# Mutating a minibinder against acylphosphatase

The target is an acylphosphatase from Actinomycetota.

Target sequence: MHDVVARSLVVRGRVQGVNYRAWLGERARARGVQGWAANAADGSVEVWLQGAADAVAQVERAARQGPPWGSVDSVQATDADPREVDGFQRR

Starting binder sequence: DDDDDEDDDDVIDFALLRRYLGLSEEDLRLYRSMSARNRRRLLREFGRILVRNADKLRARPRGAKRMVRRQMRRAIRRFAARRRRGGGARRAAQ

A model of the two together, with the target as the first chain:
Amino acid sequence: MHDVVARSLVVRGRVQGVNYRAWLGERARARGVQGWAANAADGSVEVWLQGAADAVAQVERAARQGPPWGSVDSVQATDADPREVDGFQRR
Amino acid sequence: DDDDDEDDDDVIDFALLRRYLGLSEEDLRLYRSMSARNRRRLLREFGRILVRNADKLRARPRGAKRMVRRQMRRAIRRFAARRRRGGGARRAAQ
């Protein structure tokens, strides 16, 4: 069986006010990746990605690139234990 | 309504879009003539247009920007027409 992995990201840059959460959610849902994205008070976007390892890696690569009209400066990523999540949510 | 309010802090600023896409002065005037509520709804529609076309904007930015600008102008006209029923002649936010 395929393993489920989870990744926790903190994305910094021009990433709030650029529709980042919706843009990433489209990519996550297209690949069956679950989780969420949330704007944090410090200007970063916090991201949870959960699903098949190859799909999560693809979505994480997109998260590091960001939308063309925004700008990603850095991403802090850590492995995490899978949780109960449903779909991909904007929080 | 839920879908109106849900992502206000993700709503893209019109000035950013104007610079990114080169929207015209007429586009700006129509946008400014809308109620605050309809401006927010339009900016959410703009976000959807951008997301749908993100791959094209990255791969072929000049051509994709022209196409996206055309779609956004259509959305501007659509929202301006809708405001006729409840918005354009309404009292200013008092």

All structures and effects on binding described here come from computational prediction, so they are plausible estimates rather than measurements.

## Design 1: D5E/L16I

With the starting binder as the reference, what does D5E/L16I do?

It leaves predicted binding about the same. Binder position 5, in helix 1, has no lasting target contact with either acid. In helix 2, L16 only grazes target G17, V18 and W69, whereas I16 rests against V18. Binder I12 also gains contact with target W69, but the added packing brings no clear benefit, and the reference stays.

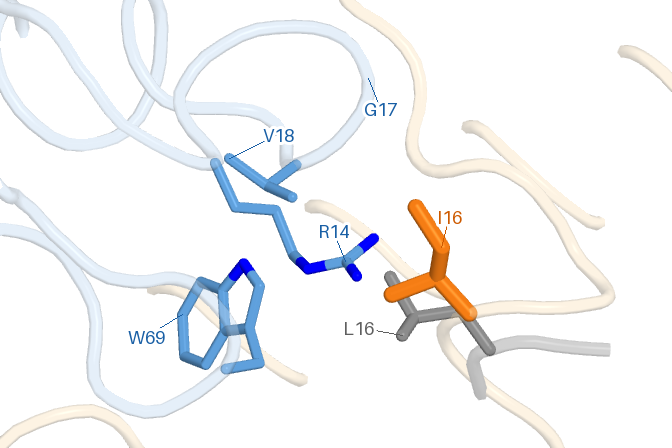
L16I, with the old side chain in gray, the new one in orange, and target R14, G17, V18 and W69 in blue. These views use one predicted model apiece and draw its polar contacts as dashes; some don't hold up in repeat predictions, and the text doesn't count them.

## Design 2: D10E/I12N

How does the binder respond to D10E/I12N, in helix 1 and the following loop?

It is predicted to bind more weakly. Binder D10 makes a backbone hydrogen bond with target N19 and a salt bridge with R21; the longer E10 pairs with target R90 instead. Binder I12 lies against target V18 and N19, while polar N12 merely brushes G17. Either loss could be responsible.

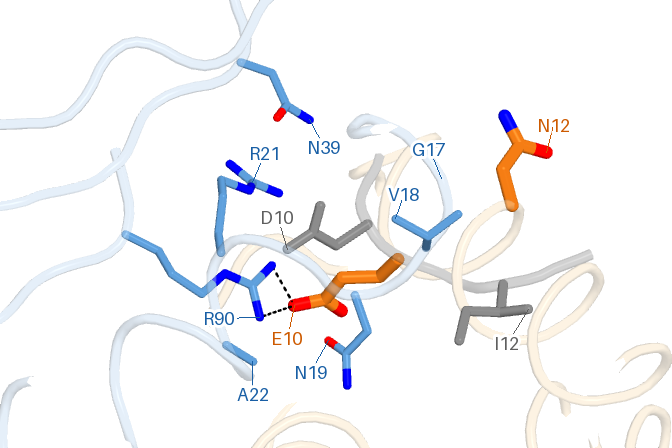
D10E/I12N beside target G17, V18, N19, R21 and R90.

## Design 3: L16I/R84G

What happens when L16I is paired with the loop mutation R84G?

The calculation shows no real preference. Binder I16 again settles against target V18, and binder D13 gains a backbone hydrogen bond with target G17. Position 84 stays out of the interface. Neither mutation is kept.

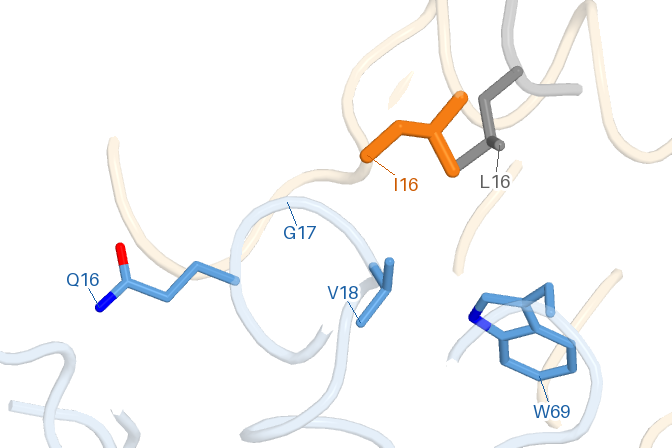
L16I near target Q16, G17, V18 and W69.

## Design 4: D55E/R58K

D55E/R58K preserves both charges in helix 4, so how does it compare?

It underperforms in silico. Binder E55 retains the salt bridge to target R27. However, R58 lies along target Q65 and P68 and hydrogen-bonds to the G66 backbone, whereas K58 only hydrogen-bonds to Q65. The cost may come from those lost contacts or from the longer acid at 55.

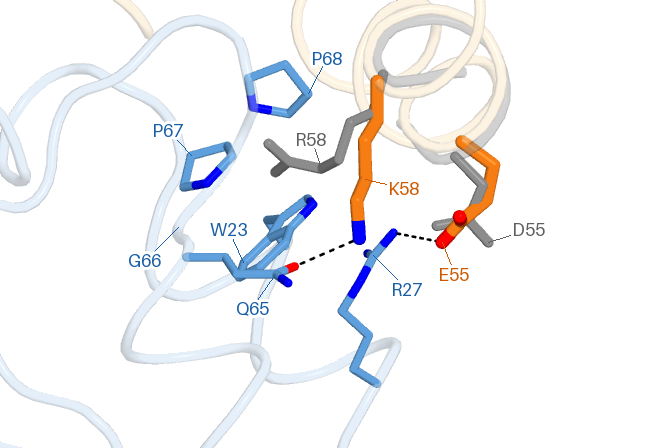
D55E/R58K with target R27, Q65, G66 and P68.

## Design 5: D10N/V51Y

What follows from D10N in helix 1 together with V51Y in helix 4?

The calculation strongly disfavors the pair and cannot place the binder reliably. Asparagine lacks the charge that D10 offers target R21, and tyrosine may be too bulky where V51 meets target A22, W23 and E26. Both explanations are inferences from the reference alone.

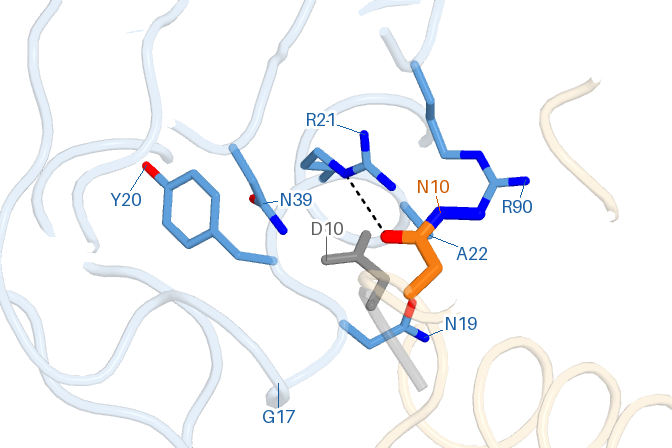
D10N with target N19, R21, N39 and R90.

## Design 6: R32E/G63E

Does adding acids to helices 3 and 5 through R32E/G63E matter?

Predicted binding hardly changes. Neither position holds a target contact before or after, which probably explains why even a charge reversal is tolerated. Binder L16 picks up contact with target R14, but the starting binder remains the reference.

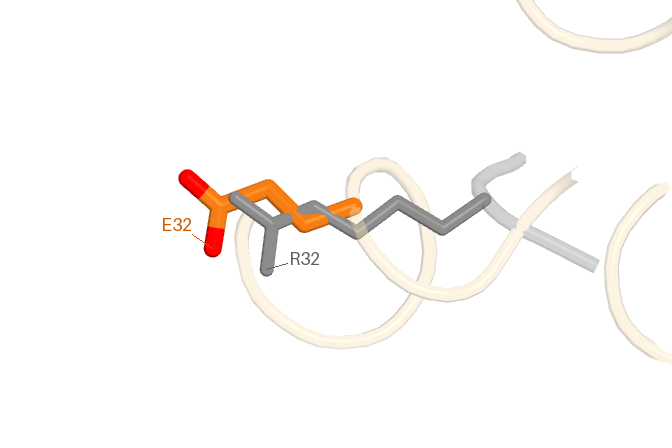
R32E, with no target residue near enough to show.

## Design 7: D55E/R58E

How does D55E/R58E, which reverses a charge in helix 4, fare?

This design is predicted to bind more weakly. Binder position 55 loses its salt bridge to target R27. E58 still touches target P68 but gives up arginine's contacts with Q65 and G66. Both sites lose interactions, so neither mutation can be singled out.

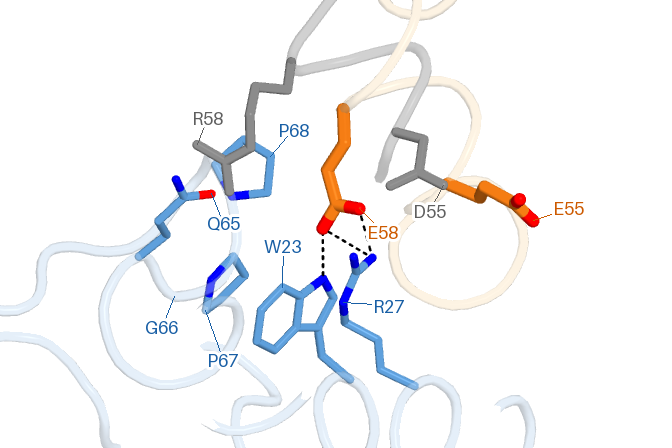
D55E/R58E near target R27, Q65, G66 and P68.

## Design 8: Y20L/R58N

What is the effect of shortening side chains in helices 2 and 4 with Y20L/R58N?

The design underperforms badly in silico, and no dependable bound arrangement emerges. In the reference, binder Y20 sits against target P68 and W69, and R58 also reaches P68. Aromatic rings pack well against proline and tryptophan, so the pair may loosen the hold on this target loop.

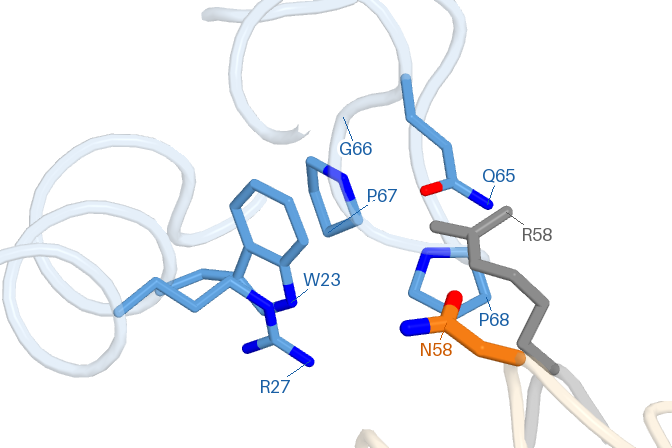
R58N with target Q65, G66, P67 and P68.

## Design 9: F46M/Q71M

What do methionines in helices 4 and 5, F46M/Q71M, do?

The design is predicted to bind more tightly and becomes the reference. Neither position has a steady target contact before or after. Elsewhere, binder I12 gains packing against target W69, while the G47 backbone loses its hydrogen bond to target N19. These shifts do not clearly explain the gain; an effect on the binder's own fold is possible.

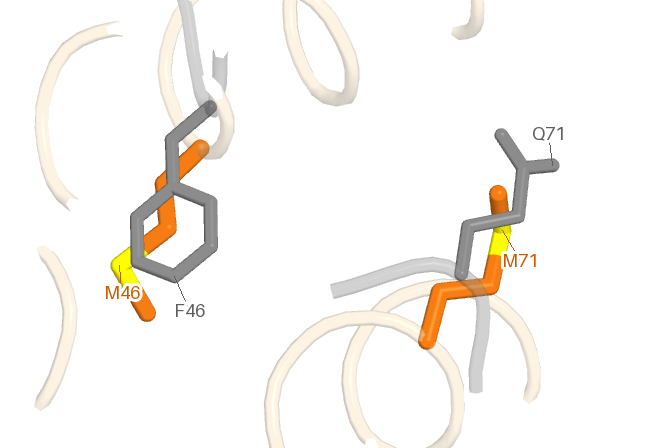
F46M/Q71M, with no target residue within drawing range.

## Design 10: Y20E/L50I

On this new reference, how does Y20E/L50I perform?

It is heavily disfavored by the calculation. Both new side chains still touch target W69, but E20 lacks tyrosine's contact with P68. Despite some new contacts elsewhere, binder A54 leaves target W69, R58 leaves P68, and D10 loses its backbone bond with N19. A carboxylate probably suits this nonpolar patch poorly, although L50I may contribute.

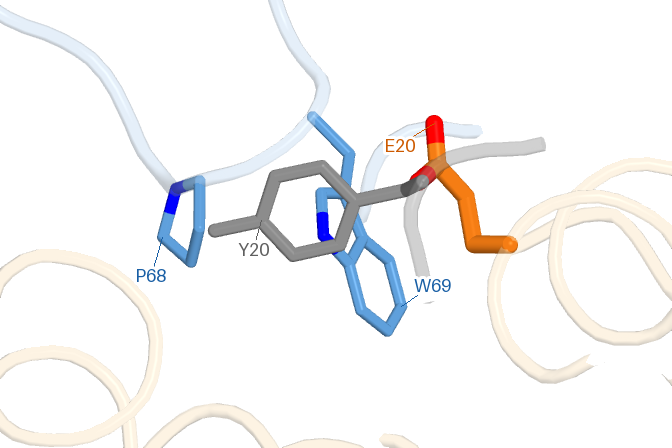
Y20E beside target P68 and W69.

## Design 11: D10F/L57V

What comes of D10F/L57V, an aromatic ring in helix 1 and a smaller side chain in helix 4?

Predicted binding is much weaker. Binder F10 only skims target N19, losing aspartate's backbone bond there and its salt bridge to R21. V57 touches target P68, where L57 reaches W69. Losing the polar anchor is a likely cause, but the mutations are not tested separately.

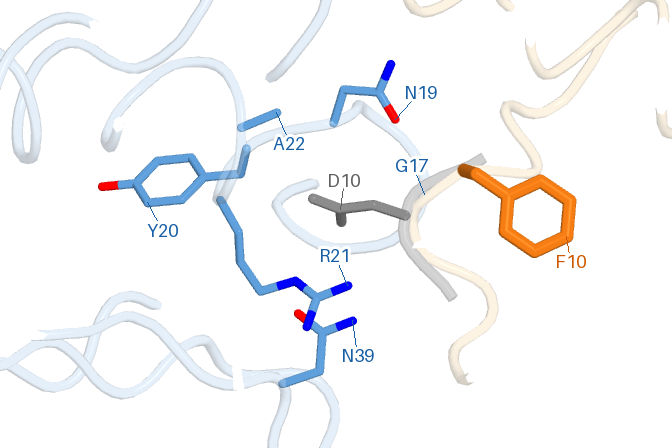
D10F near target N19, R21, A22 and N39.

## Design 12: D5A/V51A

How do the alanines of D5A/V51A affect the binder?

The design underperforms by a wide margin in silico. Binder V51 fits against target W23, E26 and W69, while A51 scarcely reaches R27 and W69. Position 5 remains outside the interface, so lost hydrophobic packing at 51 is the likelier explanation.

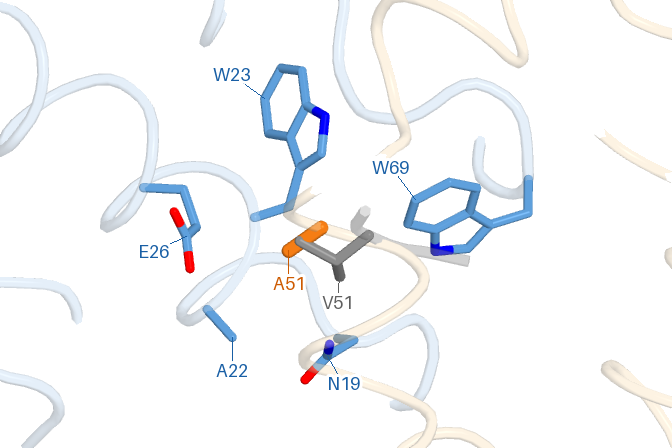
V51A with target A22, W23, E26 and W69.

## Design 13: L17A/A36E

Where does L17A/A36E, in helices 2 and 4, leave the binder?

It outperforms the reference in silico, and both mutations are carried forward with F46M/Q71M. Neither position engages the target consistently in either design, so the contacts do not explain this result.

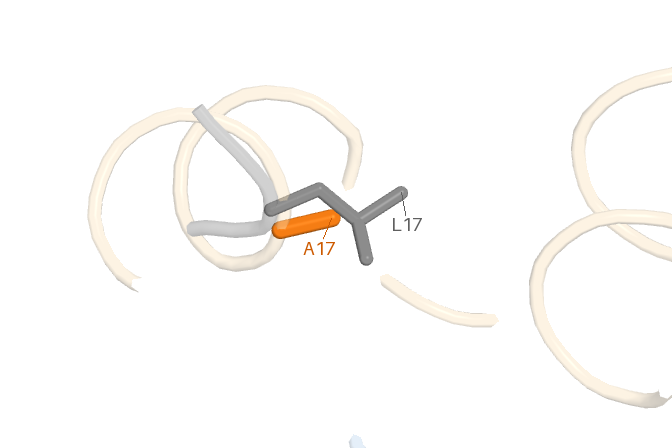
L17A, with no target residue close enough to appear.

## Design 14: D10Y/I12T

What does the calculation make of D10Y/I12T?

It disfavors the pair. Binder Y10 keeps a backbone hydrogen bond to target N19 and leans on A22, but the salt bridge to R21 is gone. T12 hydrogen-bonds to target N19, as the I12 backbone does in the reference, while binder D9 loses its bond to target N39. The result fits a preference for aspartate at 10 without isolating it.

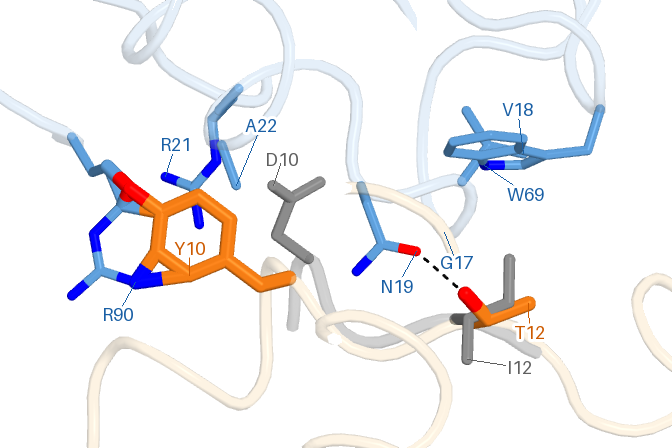
D10Y/I12T beside target V18, N19, R21 and A22.

## Design 15: D8I/V11A

How does D8I/V11A, in helix 1 and the adjoining loop, turn out?

It is predicted to bind far more weakly. Binder position 8 has no regular target contact, and A11 gives up only valine's glancing touch on target G17 and N19. Their neighbors lose more: D9 parts from target R21 and N39, and D10 stops packing against R21. The original residues may help position this acidic segment.

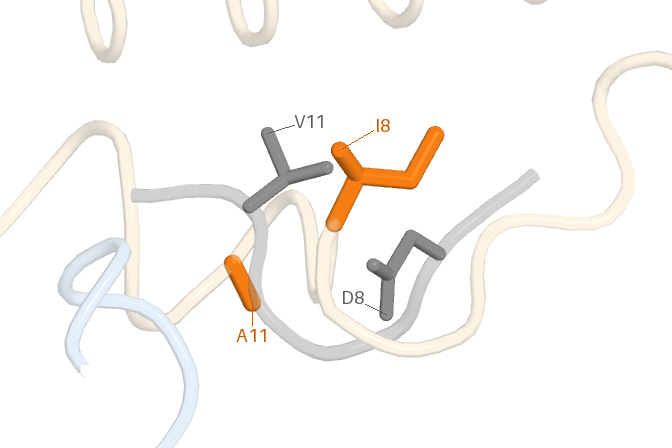
D8I/V11A, with the old binder overlaid on the new pose and no target residue near enough to draw.

## Design 16: I12L/L16I

What results from exchanging isomers with I12L/L16I?

The calculation favors this design, which becomes the reference. Binder I16 packs against target R14 and V18, where L16 meets R14 and W69. L12 trades a backbone hydrogen bond to target N19 for light contact with G17, V18, N19 and W69, and binder D9 loses its hydrogen bond to target N39. Earlier designs containing L16I are neutral, so I12L or the combination may matter, though the contacts give no clear reason.

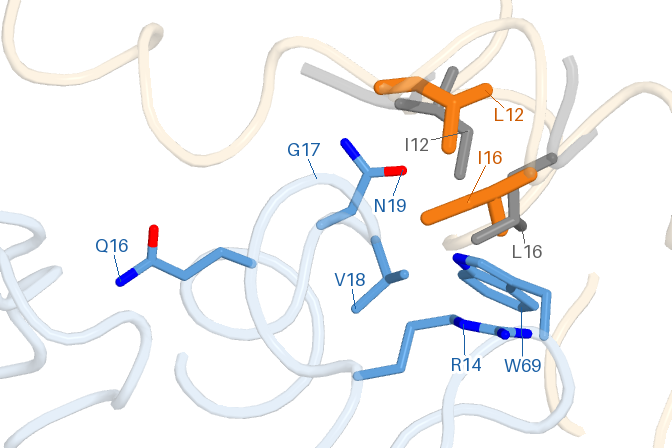
I12L/L16I with target R14, G17, V18, N19 and W69.

## Design 17: D8E/D9S

Does D8E/D9S in helix 1 shift the prediction?

The design performs about equally in silico and is not kept. Binder S9 replaces aspartate's salt bridge to target R21 with a hydrogen bond, and its backbone bonds to target N39, which may compensate. Position 8 stays acidic and off the interface.

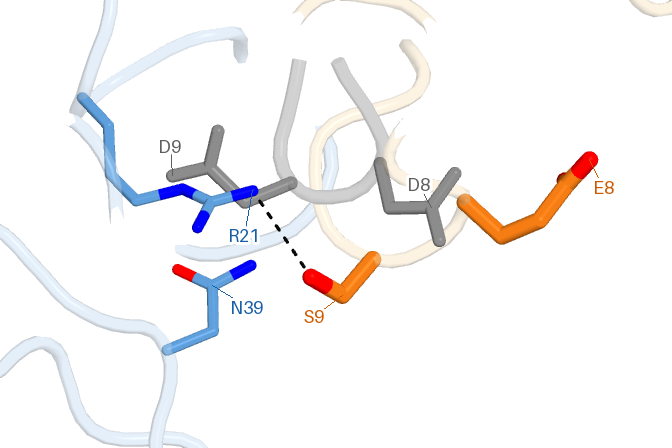
D8E/D9S near target R21 and N39.

## Design 18: V51L/R58D

What does V51L/R58D do in helix 4?

Predicted binding is essentially unchanged, so the reference stands. Binder L51 keeps valine's contacts with target N19, A22, W23 and W69, though not E26. D58 hydrogen-bonds to target Q65 but leaves G66 and P68, and binder D9 loses its salt bridge to target R21. Arginine at 58 therefore seems dispensable here, unless leucine offsets its loss.

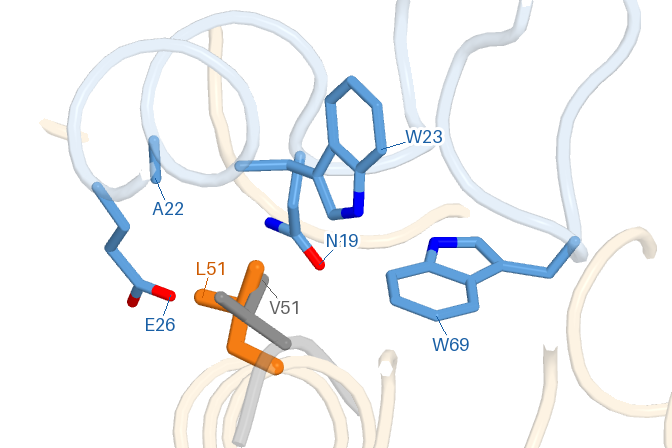
V51L beside target N19, A22, W23, E26 and W69.

## The combined design: I12L/L16I/L17A/A36E/F46M/Q71M

Design 16 is the best overall, carrying F46M/Q71M, L17A/A36E and I12L/L16I. It is predicted to bind far more tightly than the starting binder, and its interface is modelled with confidence.

Final sequence: DDDDDEDDDDVLDFAIARRYLGLSEEDLRLYRSMSERNRRRLLREMGRILVRNADKLRARPRGAKRMVRRMMRRAIRRFAARRRRGGGARRAAQ

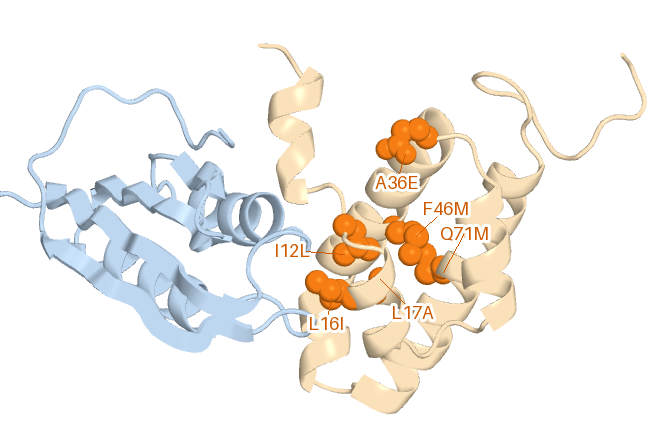
The final complex, with the target in pale blue, the binder in pale orange and the mutated side chains as orange spheres.

## What this target wants from a binder

The predictions favor nonpolar cover for target W23, P68 and W69. Binder Y20, L50, V51, A54 and L57 gather around W69, with an aromatic ring apparently preferred at 20 and a medium aliphatic side chain, valine or leucine, at 51. Nearby, the favored pairing is leucine at 12 and isoleucine at 16, the latter against target R14 and V18.

They also favor an acidic helix 1 facing target R21 and R90. In the final model, binder D9 pairs with R21, D7 and D10 pair with R90, and the D10 and D13 backbones bond to target N19 and G17, respectively. Every design replacing D10 underperforms, whereas serine is tolerated at 9. In helix 4, binder D55 pairs with target R27, and both designs containing D55E underperform. Binder R58 reaches target Q65, G66 and P68 but is replaceable in at least one setting.

The calculations argue against replacing binder D10 or Y20, putting alanine or tyrosine at 51, making position 12 polar, or introducing D8I/V11A. Because all mutations come in pairs, these single-position preferences remain inferences. Positions outside the interface deserve attention too, since two of the three favored pairs make no steady contact with the target.